# Substitutions in a nanobody against a TfoX N-terminal domain

The surface covered by this nanobody was a patch of strands and loops, with aromatic and aliphatic side chains set among polar and charged ones. It belonged to a TfoX N-terminal domain-containing protein from Limisphaerales, and the sequence used may represent a single domain. All structures and outcomes here were computed, so experiments might tell a different story.

Target: MADGSFSQFVREQLDGLPGIAFRRMFGGEGLYLGETFFGILHRGRLYFKTDAASRPDYEAAGMGPFQPNARQCLPAYREVPAAVLEDAAQLSTWAMRAAQCHPQSKAKRSARRRPRR

Starting nanobody: QVQLVESGGGLVQVGGSLRLSCVVSGSVFNIDLMGWYRQAPGKRREMVADILGEGFISYAGSVKGRFTISRDNAKKTSYLQMNNVKPEDTGVYYCRLGNMMRYWGQGTQVTVSS

Computed backbone of the complex, before any changes:
Amino acid sequence: MADGSFSQFVREQLDGLPGIAFRRMFGGEGLYLGETFFGILHRGRLYFKTDAASRPDYEAAGMGPFQPNARQCLPAYREVPAAVLEDAAQLSTWAMRAAQCHPQSKAKRSARRRPRR
Amino acid sequence: QVQLVESGGGLVQVGGSLRLSCVVSGSVFNIDLMGWYRQAPGKRREMVADILGEGFISYAGSVKGRFTISRDNAKKTSYLQMNNVKPEDTGVYYCRLGNMMRYWGQGTQVTVSS
């Protein structure tokens, strides 16, 4: 379940993004742009979908693969860096990029067939 | 053109098992998130289970340990294995796609009898 004050902060930061929607799931919230699921609010943290083009920016900020517990792993999702979270324009840019990611099956993304996005 | 077809419902005795399936048809690409909801008579629909990709799963507390969600991405199919069913599990079970927030299937009835 998303922290109420953190969830409200994220909603305010993304308020200017057309088509943004939040849905309860996974004990937190799923984030959509239009009909595309792109992010997860979970236990006071925000994670966005990534691909080979966007992942280096997360890695440069020290954001490793999302692993919410020992039994579940979402390697294509990465925590949004605090500096990005705190800048609404940058957060919206990263959200739009996350919604444009073209994921393969997460189990099939080794070797990366989509080097350019 | 997206269709969700739930199946596998029916009458089951308390303590028994059922396996529900949801087949997605139509031009749906990049199905990341699939889920199951249920609606008992006189109640709102409630979440039962969600699965993101092949590994991120959550359950309603009332079904944890008894129900298992799984999926076969090649077949665009989600499964809900219901074990040790209880009378409160009675209701219409719906699947849902996270990519299509407004889409529900037609539902499949599960009736738990003593």

Residues are numbered sequentially along each chain, without an antibody numbering scheme. At the start, the binder's Leu33 in CDR1 and Asp50, Leu52, Phe56 and Ser58 in CDR2 all lay against target Phe26, while binder Asp32 hydrogen-bonded to target Tyr77. Each mutant was made from, and compared with, the best design so far, called the working design.

## p.Phe29Trp/p.Asp32Ser

Predicted affinity fell with this pair of CDR1 substitutions. Binder Phe29 had made no steady contact, whereas Asp32 had supplied the hydrogen bond to target Tyr77. Serine may have been too short to replace it, but the mutant could not be placed reliably, and the effect of the bulky tryptophan could not be separated out.

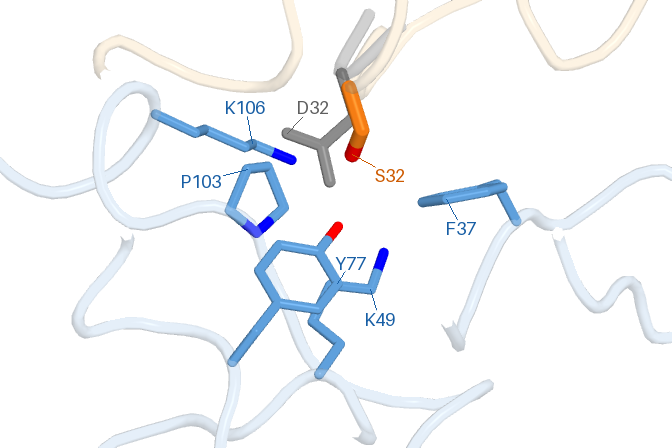
The p.Asp32Ser site near target Lys49 and Tyr77, with the old side chain gray, the new one orange and target residues blue. Each close-up shows one of several predicted models, with close polar atoms joined by dashes; only those that persist from model to model count as bonds in the text.

## p.Phe29Tyr/p.Ser58Asp

This mutant was expected to be a stronger binder and became the working design. In CDR1, Tyr29 rested against target Gln104, Ser105 and Lys106, a polar stretch that plausibly suited its hydroxyl. In CDR2, Asp58 kept serine's contact with target Phe26 and added a hydrogen bond to its backbone, for which a carboxylate is a good acceptor. Either change could have been responsible.

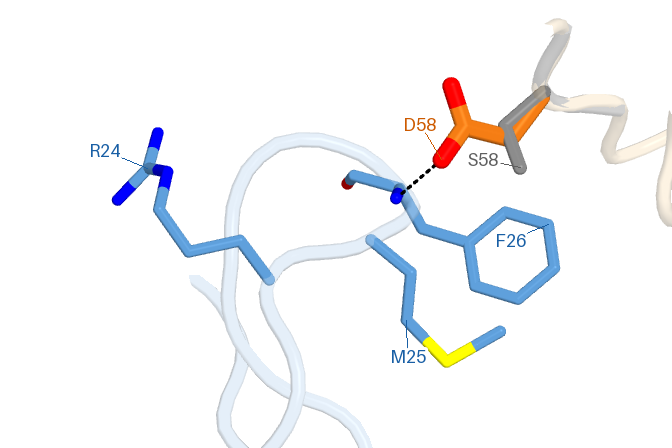
The p.Ser58Asp site beside target Arg24, Met25 and Phe26, with the old binder laid onto the new pose.

## p.Tyr29Phe/p.Asp32Asn/p.Gly55Ser

Together these substitutions lowered predicted affinity. Binder Phe29 lost the tyrosine's contacts. In the working design, Asp32 had also packed against target Tyr77 and formed a salt bridge with target Lys49; neutral Asn32 retained only the hydrogen bond to Tyr77. In CDR2, Ser55 added a side-chain hydrogen bond to target Gln72 alongside the existing backbone one, apparently too little to offset the CDR1 losses.

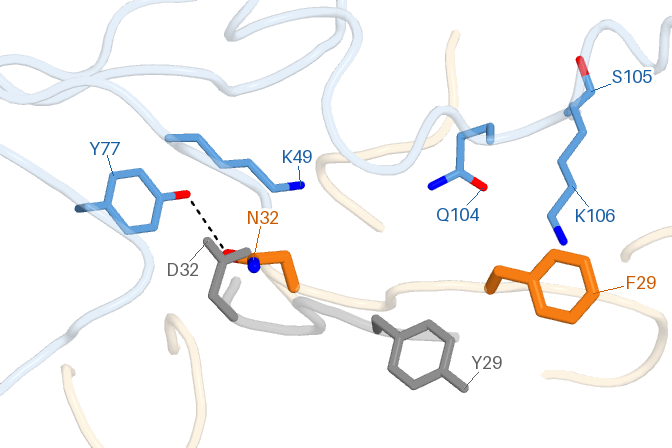
The p.Asp32Asn and p.Tyr29Phe sites, with target Lys49, Tyr77 and Gln104 to Lys106.

## p.Asp50Arg/p.Gly53Leu

Predicted affinity fell sharply after these CDR2 changes, and no dependable pose emerged. Binder Asp50 had lain against target Met25, and Gly53 had just grazed target Leu74. Both replacements added bulk and one reversed a charge, so crowding or electrostatics may have been at fault.

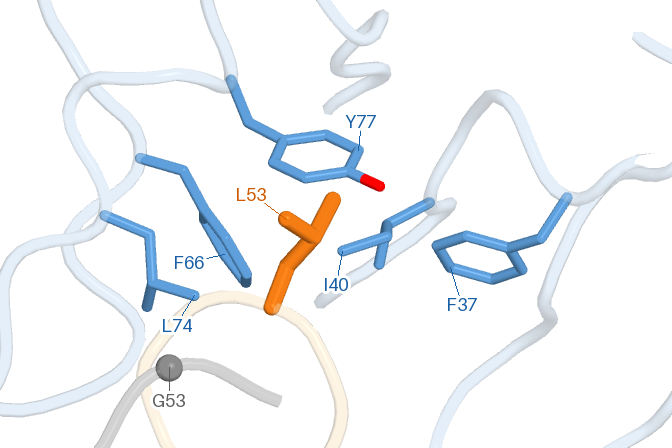
The p.Gly53Leu site among target Phe37, Ile40, Phe66, Leu74 and Tyr77, with the mutant laid onto the earlier design's pose.

## p.Phe56Leu

This CDR2 substitution left predicted affinity about level, and the working design was retained. Leucine touched the same target residues as phenylalanine had: Phe26, Phe66 and Pro68. Elsewhere, binder Tyr29 picked up target His102. In this setting a smaller hydrophobic side chain seemed able to do the ring's job.

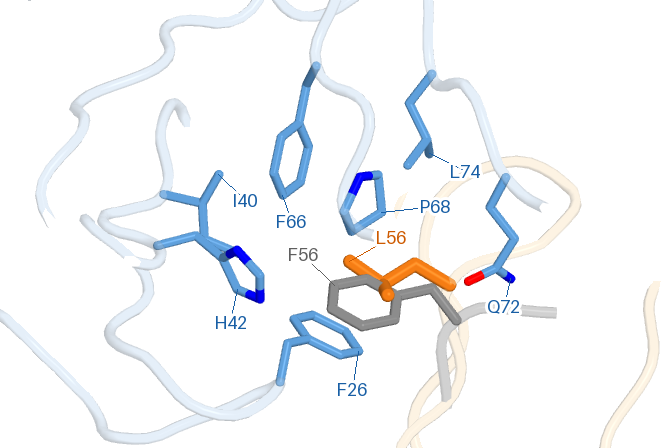
The p.Phe56Leu site, with target residues including Phe26, Phe66 and Pro68.

## p.Tyr29Glu/p.Asn30Phe/p.Asp58Ala

The triple mutant was expected to be a weaker binder. In CDR1, Glu29 only brushed target Gln104, and Phe30 found no steady partner where asparagine had grazed target Lys49. Ala58, unable to make a side-chain hydrogen bond, lost target Phe26 and lay against Met25 instead.

The pose shifted, bringing new contacts with target Arg23, Tyr32 and Ile40 but taking binder Leu33 and Leu52 off Phe26. Losing cover over that aromatic ring may have outweighed the gains.

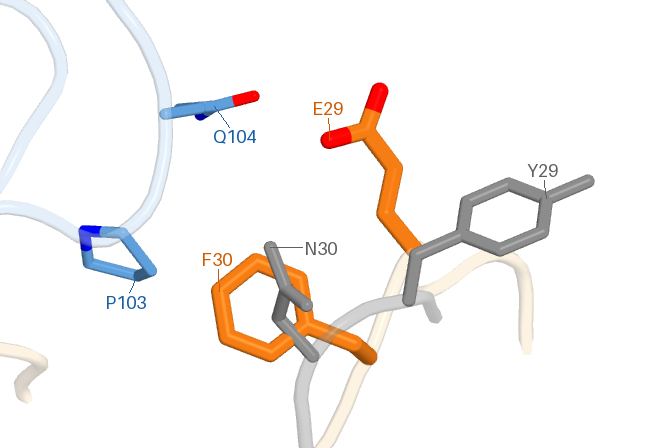
The p.Tyr29Glu and p.Asn30Phe sites near target Pro103 and Gln104, with the old binder laid onto the new pose.

## p.Asp50Glu/p.Asn99Phe

A fall in predicted affinity followed these substitutions. The longer Glu50 contacted target Phe26 in place of Met25. In CDR3, Asn99 had packed against target Pro103, while Phe99 merely skimmed target Tyr32 and Glu35 to Phe37, suggesting that the ring found no snug site. Binder Gly98 gained a backbone hydrogen bond to target Tyr32, but the mutant was set aside.

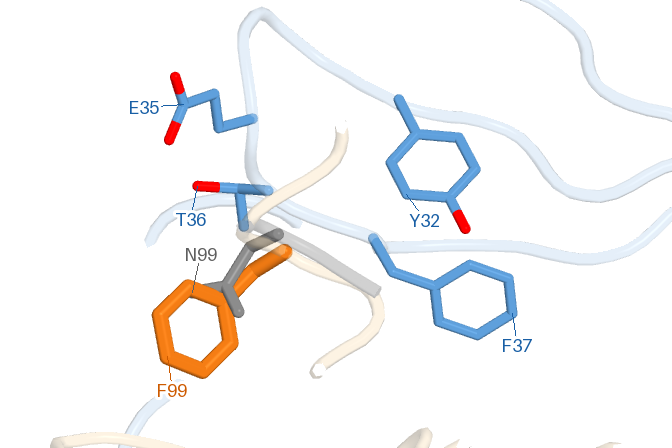
The p.Asn99Phe site beside target Tyr32, Glu35, Thr36 and Phe37, with the old binder laid onto the new pose.

## p.Asp50Gly

On its own, this CDR2 substitution reduced predicted affinity. The binder's contact with target Met25 disappeared, leaving only a faint touch on Phe26. Since the longer replacements had also fared badly, albeit in combinations, aspartate may have been a good size for this spot.

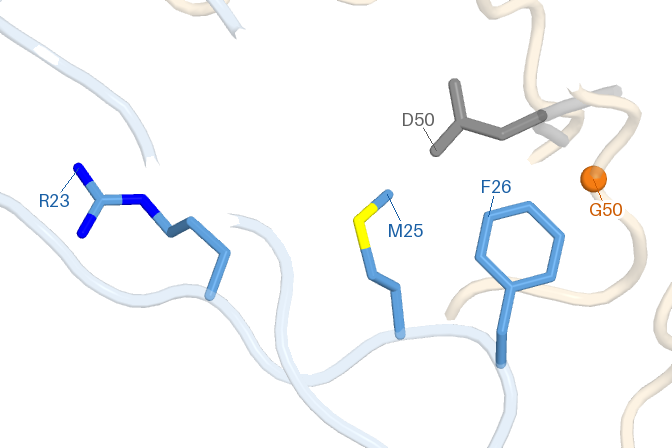
The p.Asp50Gly site next to target Arg23, Met25 and Phe26.

## p.Asp32Gly

Glycine at this CDR1 position was expected to make a weaker binder, and its pose was uncertain. It removed the side chain that had paired with target Lys49 and both bonded to and packed against target Tyr77. This single change showed that binder Asp32 mattered in the predictions, though not which interaction mattered most.

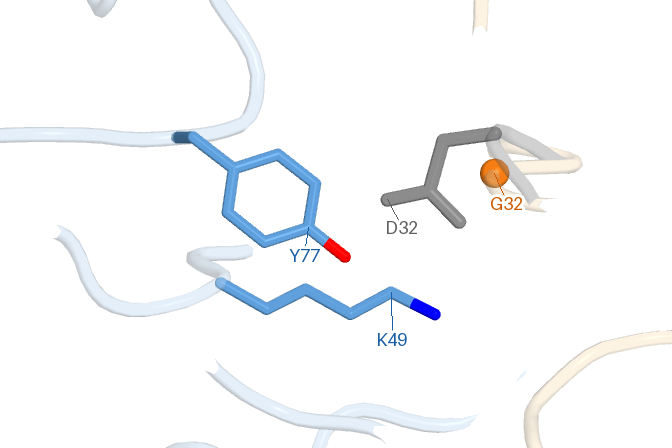
The p.Asp32Gly site with target Lys49 and Tyr77, the mutant laid onto the earlier design's pose.

## p.Leu52Met/p.Gly55Ser/p.Met100Ser

Predicted affinity rose, and all three substitutions entered the working design. In CDR2, the flexible, hydrophobic Met52 kept leucine's contacts with target Phe26, Phe37, Leu74 and Tyr77. Ser55 extended the backbone hydrogen bonding from target Gln72 to Asn69 as well. In CDR3, Ser100 lightly touched target Glu35, where methionine had lacked a steady partner.

Binder Glu54 and Gly98 also gained backbone hydrogen bonds, to target Gln72 and Tyr32 respectively, and binder Tyr29 reached target Pro103. A better-seated CDR2 was a plausible explanation, but no substitution could be credited individually, and Ser55 had already appeared in an unfavorable combination.

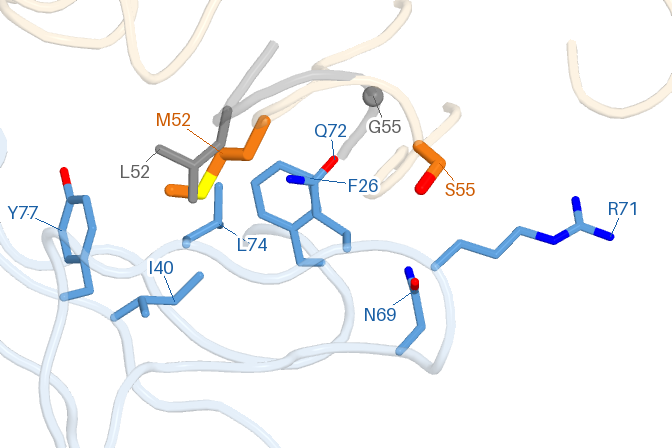
The p.Leu52Met and p.Gly55Ser sites, with target residues including Phe26, Asn69, Gln72, Leu74 and Tyr77.

## p.Gly98Asn

With this CDR3 substitution, predicted affinity rose markedly, and Asn98 was carried forward. The contacts did not explain the gain: the backbone hydrogen bond to target Tyr32 persisted, and binder Asp32 actually lost its salt bridge to target Lys49. Replacing a flexible glycine may have steadied the loop.

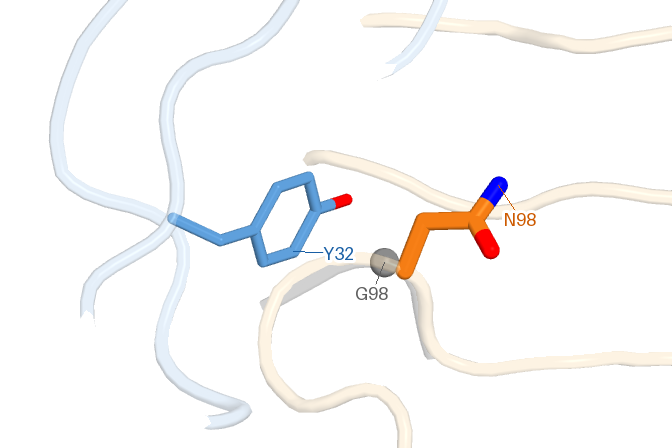
The p.Gly98Asn site beside target Tyr32.

## p.Asp32Pro/p.Ser55Thr/p.Met101Phe

A much weaker binder was expected from this combination, which yielded no trustworthy pose. Proline could not reproduce the hydrogen bond from binder Asp32 to target Tyr77, and threonine added a branch where Ser55 had bonded to target Asn69 and Gln72. In CDR3, a rigid ring replaced Met101, which had packed against target Arg23, Tyr32 and Glu35 and paired backbones with Glu35. Any of these could have been costly.

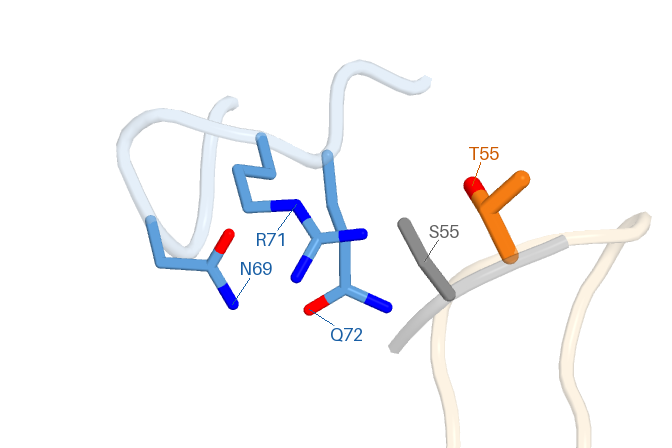
The p.Ser55Thr site near target Asn69, Arg71 and Gln72.

## p.Asp50Met/p.Phe56Gln

These CDR2 substitutions brought a large drop in predicted affinity and left the pose unresolved. Binder Asp50 had been touching target Phe26, and Phe56 by now spanned target Phe26, His42, Phe66, Pro68 and Gln72. Polar glutamine was probably a poor match for that largely hydrophobic surface, although methionine at position 50 may have contributed.

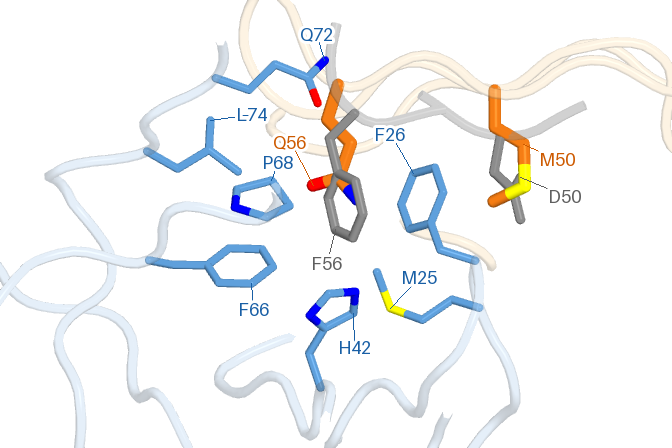
The p.Phe56Gln and p.Asp50Met sites, with target residues including Met25, Phe26, His42, Phe66 and Pro68.

## p.Tyr29Phe/p.Gly53Ser

Predicted affinity fell steeply for this pair. Binder position 29 changed little, trading a light touch on target Pro103 for one on Gln104. Ser53 hydrogen-bonded to target Gln72, which glycine had only grazed, but the pose shifted. Binder Glu54 and Ser55 lost their backbone bonds to target Gln72 and Asn69, respectively.

A restored salt bridge to target Lys49 and new packing on target Ile40 and Gln72 did not compensate. Taken with the earlier leucine, this hinted that the CDR2 turn needed glycine at 53, though neither replacement was tested alone.

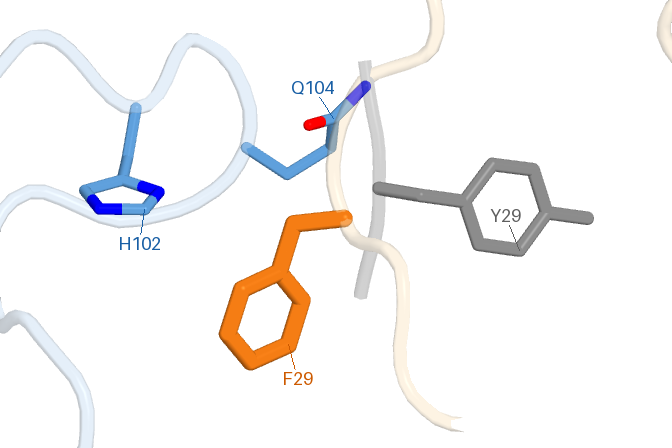
The p.Tyr29Phe site near target His102 and Gln104.

## p.Tyr29Phe/p.Arg102Ala

Here the expectation was a weaker binder. Binder Phe29 made no steady contact, and Ala102 in CDR3 still touched target Glu35 but could not form arginine's salt bridge. Backbone bonds from binder Ser55, Asn98 and Asn99 to target Asn69, Tyr32 and Phe37, respectively, also vanished. Asn98 gained contacts with target Phe37, and binder Phe56 with target Ile40, but the lost charge pair and backbone bonds may have counted for more.

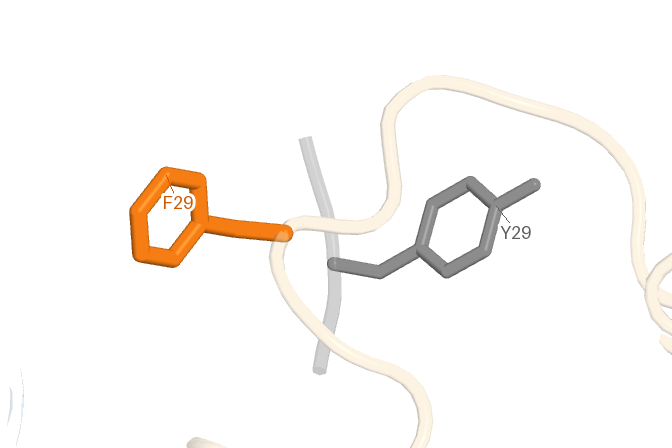
The p.Tyr29Phe site, with the old binder laid onto the new pose and no target residue close enough to draw.

## p.Phe56Leu

In the current working design, this substitution greatly lowered predicted affinity, although it had been neutral earlier. Leucine again reached target Phe26, Phe66 and Pro68, but missed His42 and Gln72, which the ring now also covered. Nearby, binder Ser55 bonded to target Asn69 through its side chain instead of its backbone, and Met52 gained contacts with target Phe66 and Gln72. The intervening substitutions had apparently made the full ring more valuable, so the earlier tolerance did not carry over.

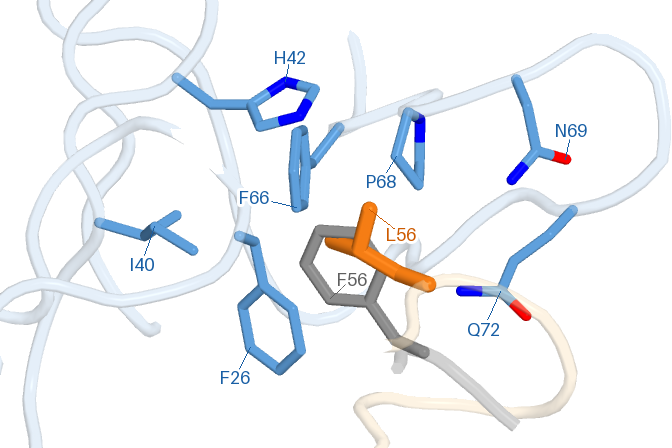
The p.Phe56Leu site, with target residues including Phe26, His42, Phe66, Pro68 and Gln72.

## The final design

The best design overall carried p.Phe29Tyr/p.Leu52Met/p.Gly55Ser/p.Ser58Asp/p.Gly98Asn/p.Met100Ser. It was expected to be a much stronger binder than the starting nanobody, and its interface was modelled with confidence.

Final nanobody: QVQLVESGGGLVQVGGSLRLSCVVSGSVYNIDLMGWYRQAPGKRREMVADIMGESFIDYAGSVKGRFTISRDNAKKTSYLQMNNVKPEDTGVYYCRLNNSMRYWGQGTQVTVSS

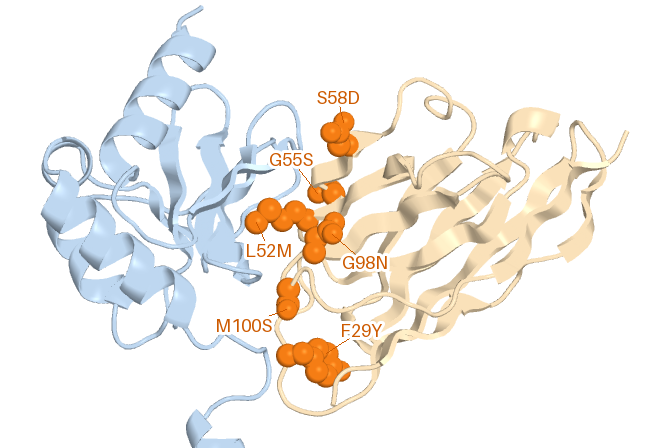
The whole final complex, with the target pale blue, the binder pale orange and side chains that differ from the start as orange spheres.

## What this target wants from a binder

The predictions favored hydrophobic cover over target Phe26 and its neighbors, supplied by binder Leu33, Met52 and a full aromatic ring at 56. Around this they favored short acidic side chains on the binder: Asp32 bonded to target Tyr77, Asp50 resting against Phe26, and Asp58 bonded to the Phe26 backbone.

Backbone hydrogen bonds lined the favored interface, from binder Glu54 and Ser55 to the target's Asn69–Gln72 loop, and from Asn98, Asn99 and Met101 to target Tyr32, Phe37 and Glu35. Asparagine at 98 gave the clearest single gain, and positively charged Arg102 complemented target Glu35. Binder Tyr29 was worth retaining on weaker evidence, since it ended with little contact and was never changed alone.

The clearest things to avoid were glycine at binder position 32 or 50 and, in the improved interface, leucine at 56. Combinations that added a side chain at 53, lengthened the one at 50 or removed the charge at 102 were also disfavored, even when they created new contacts.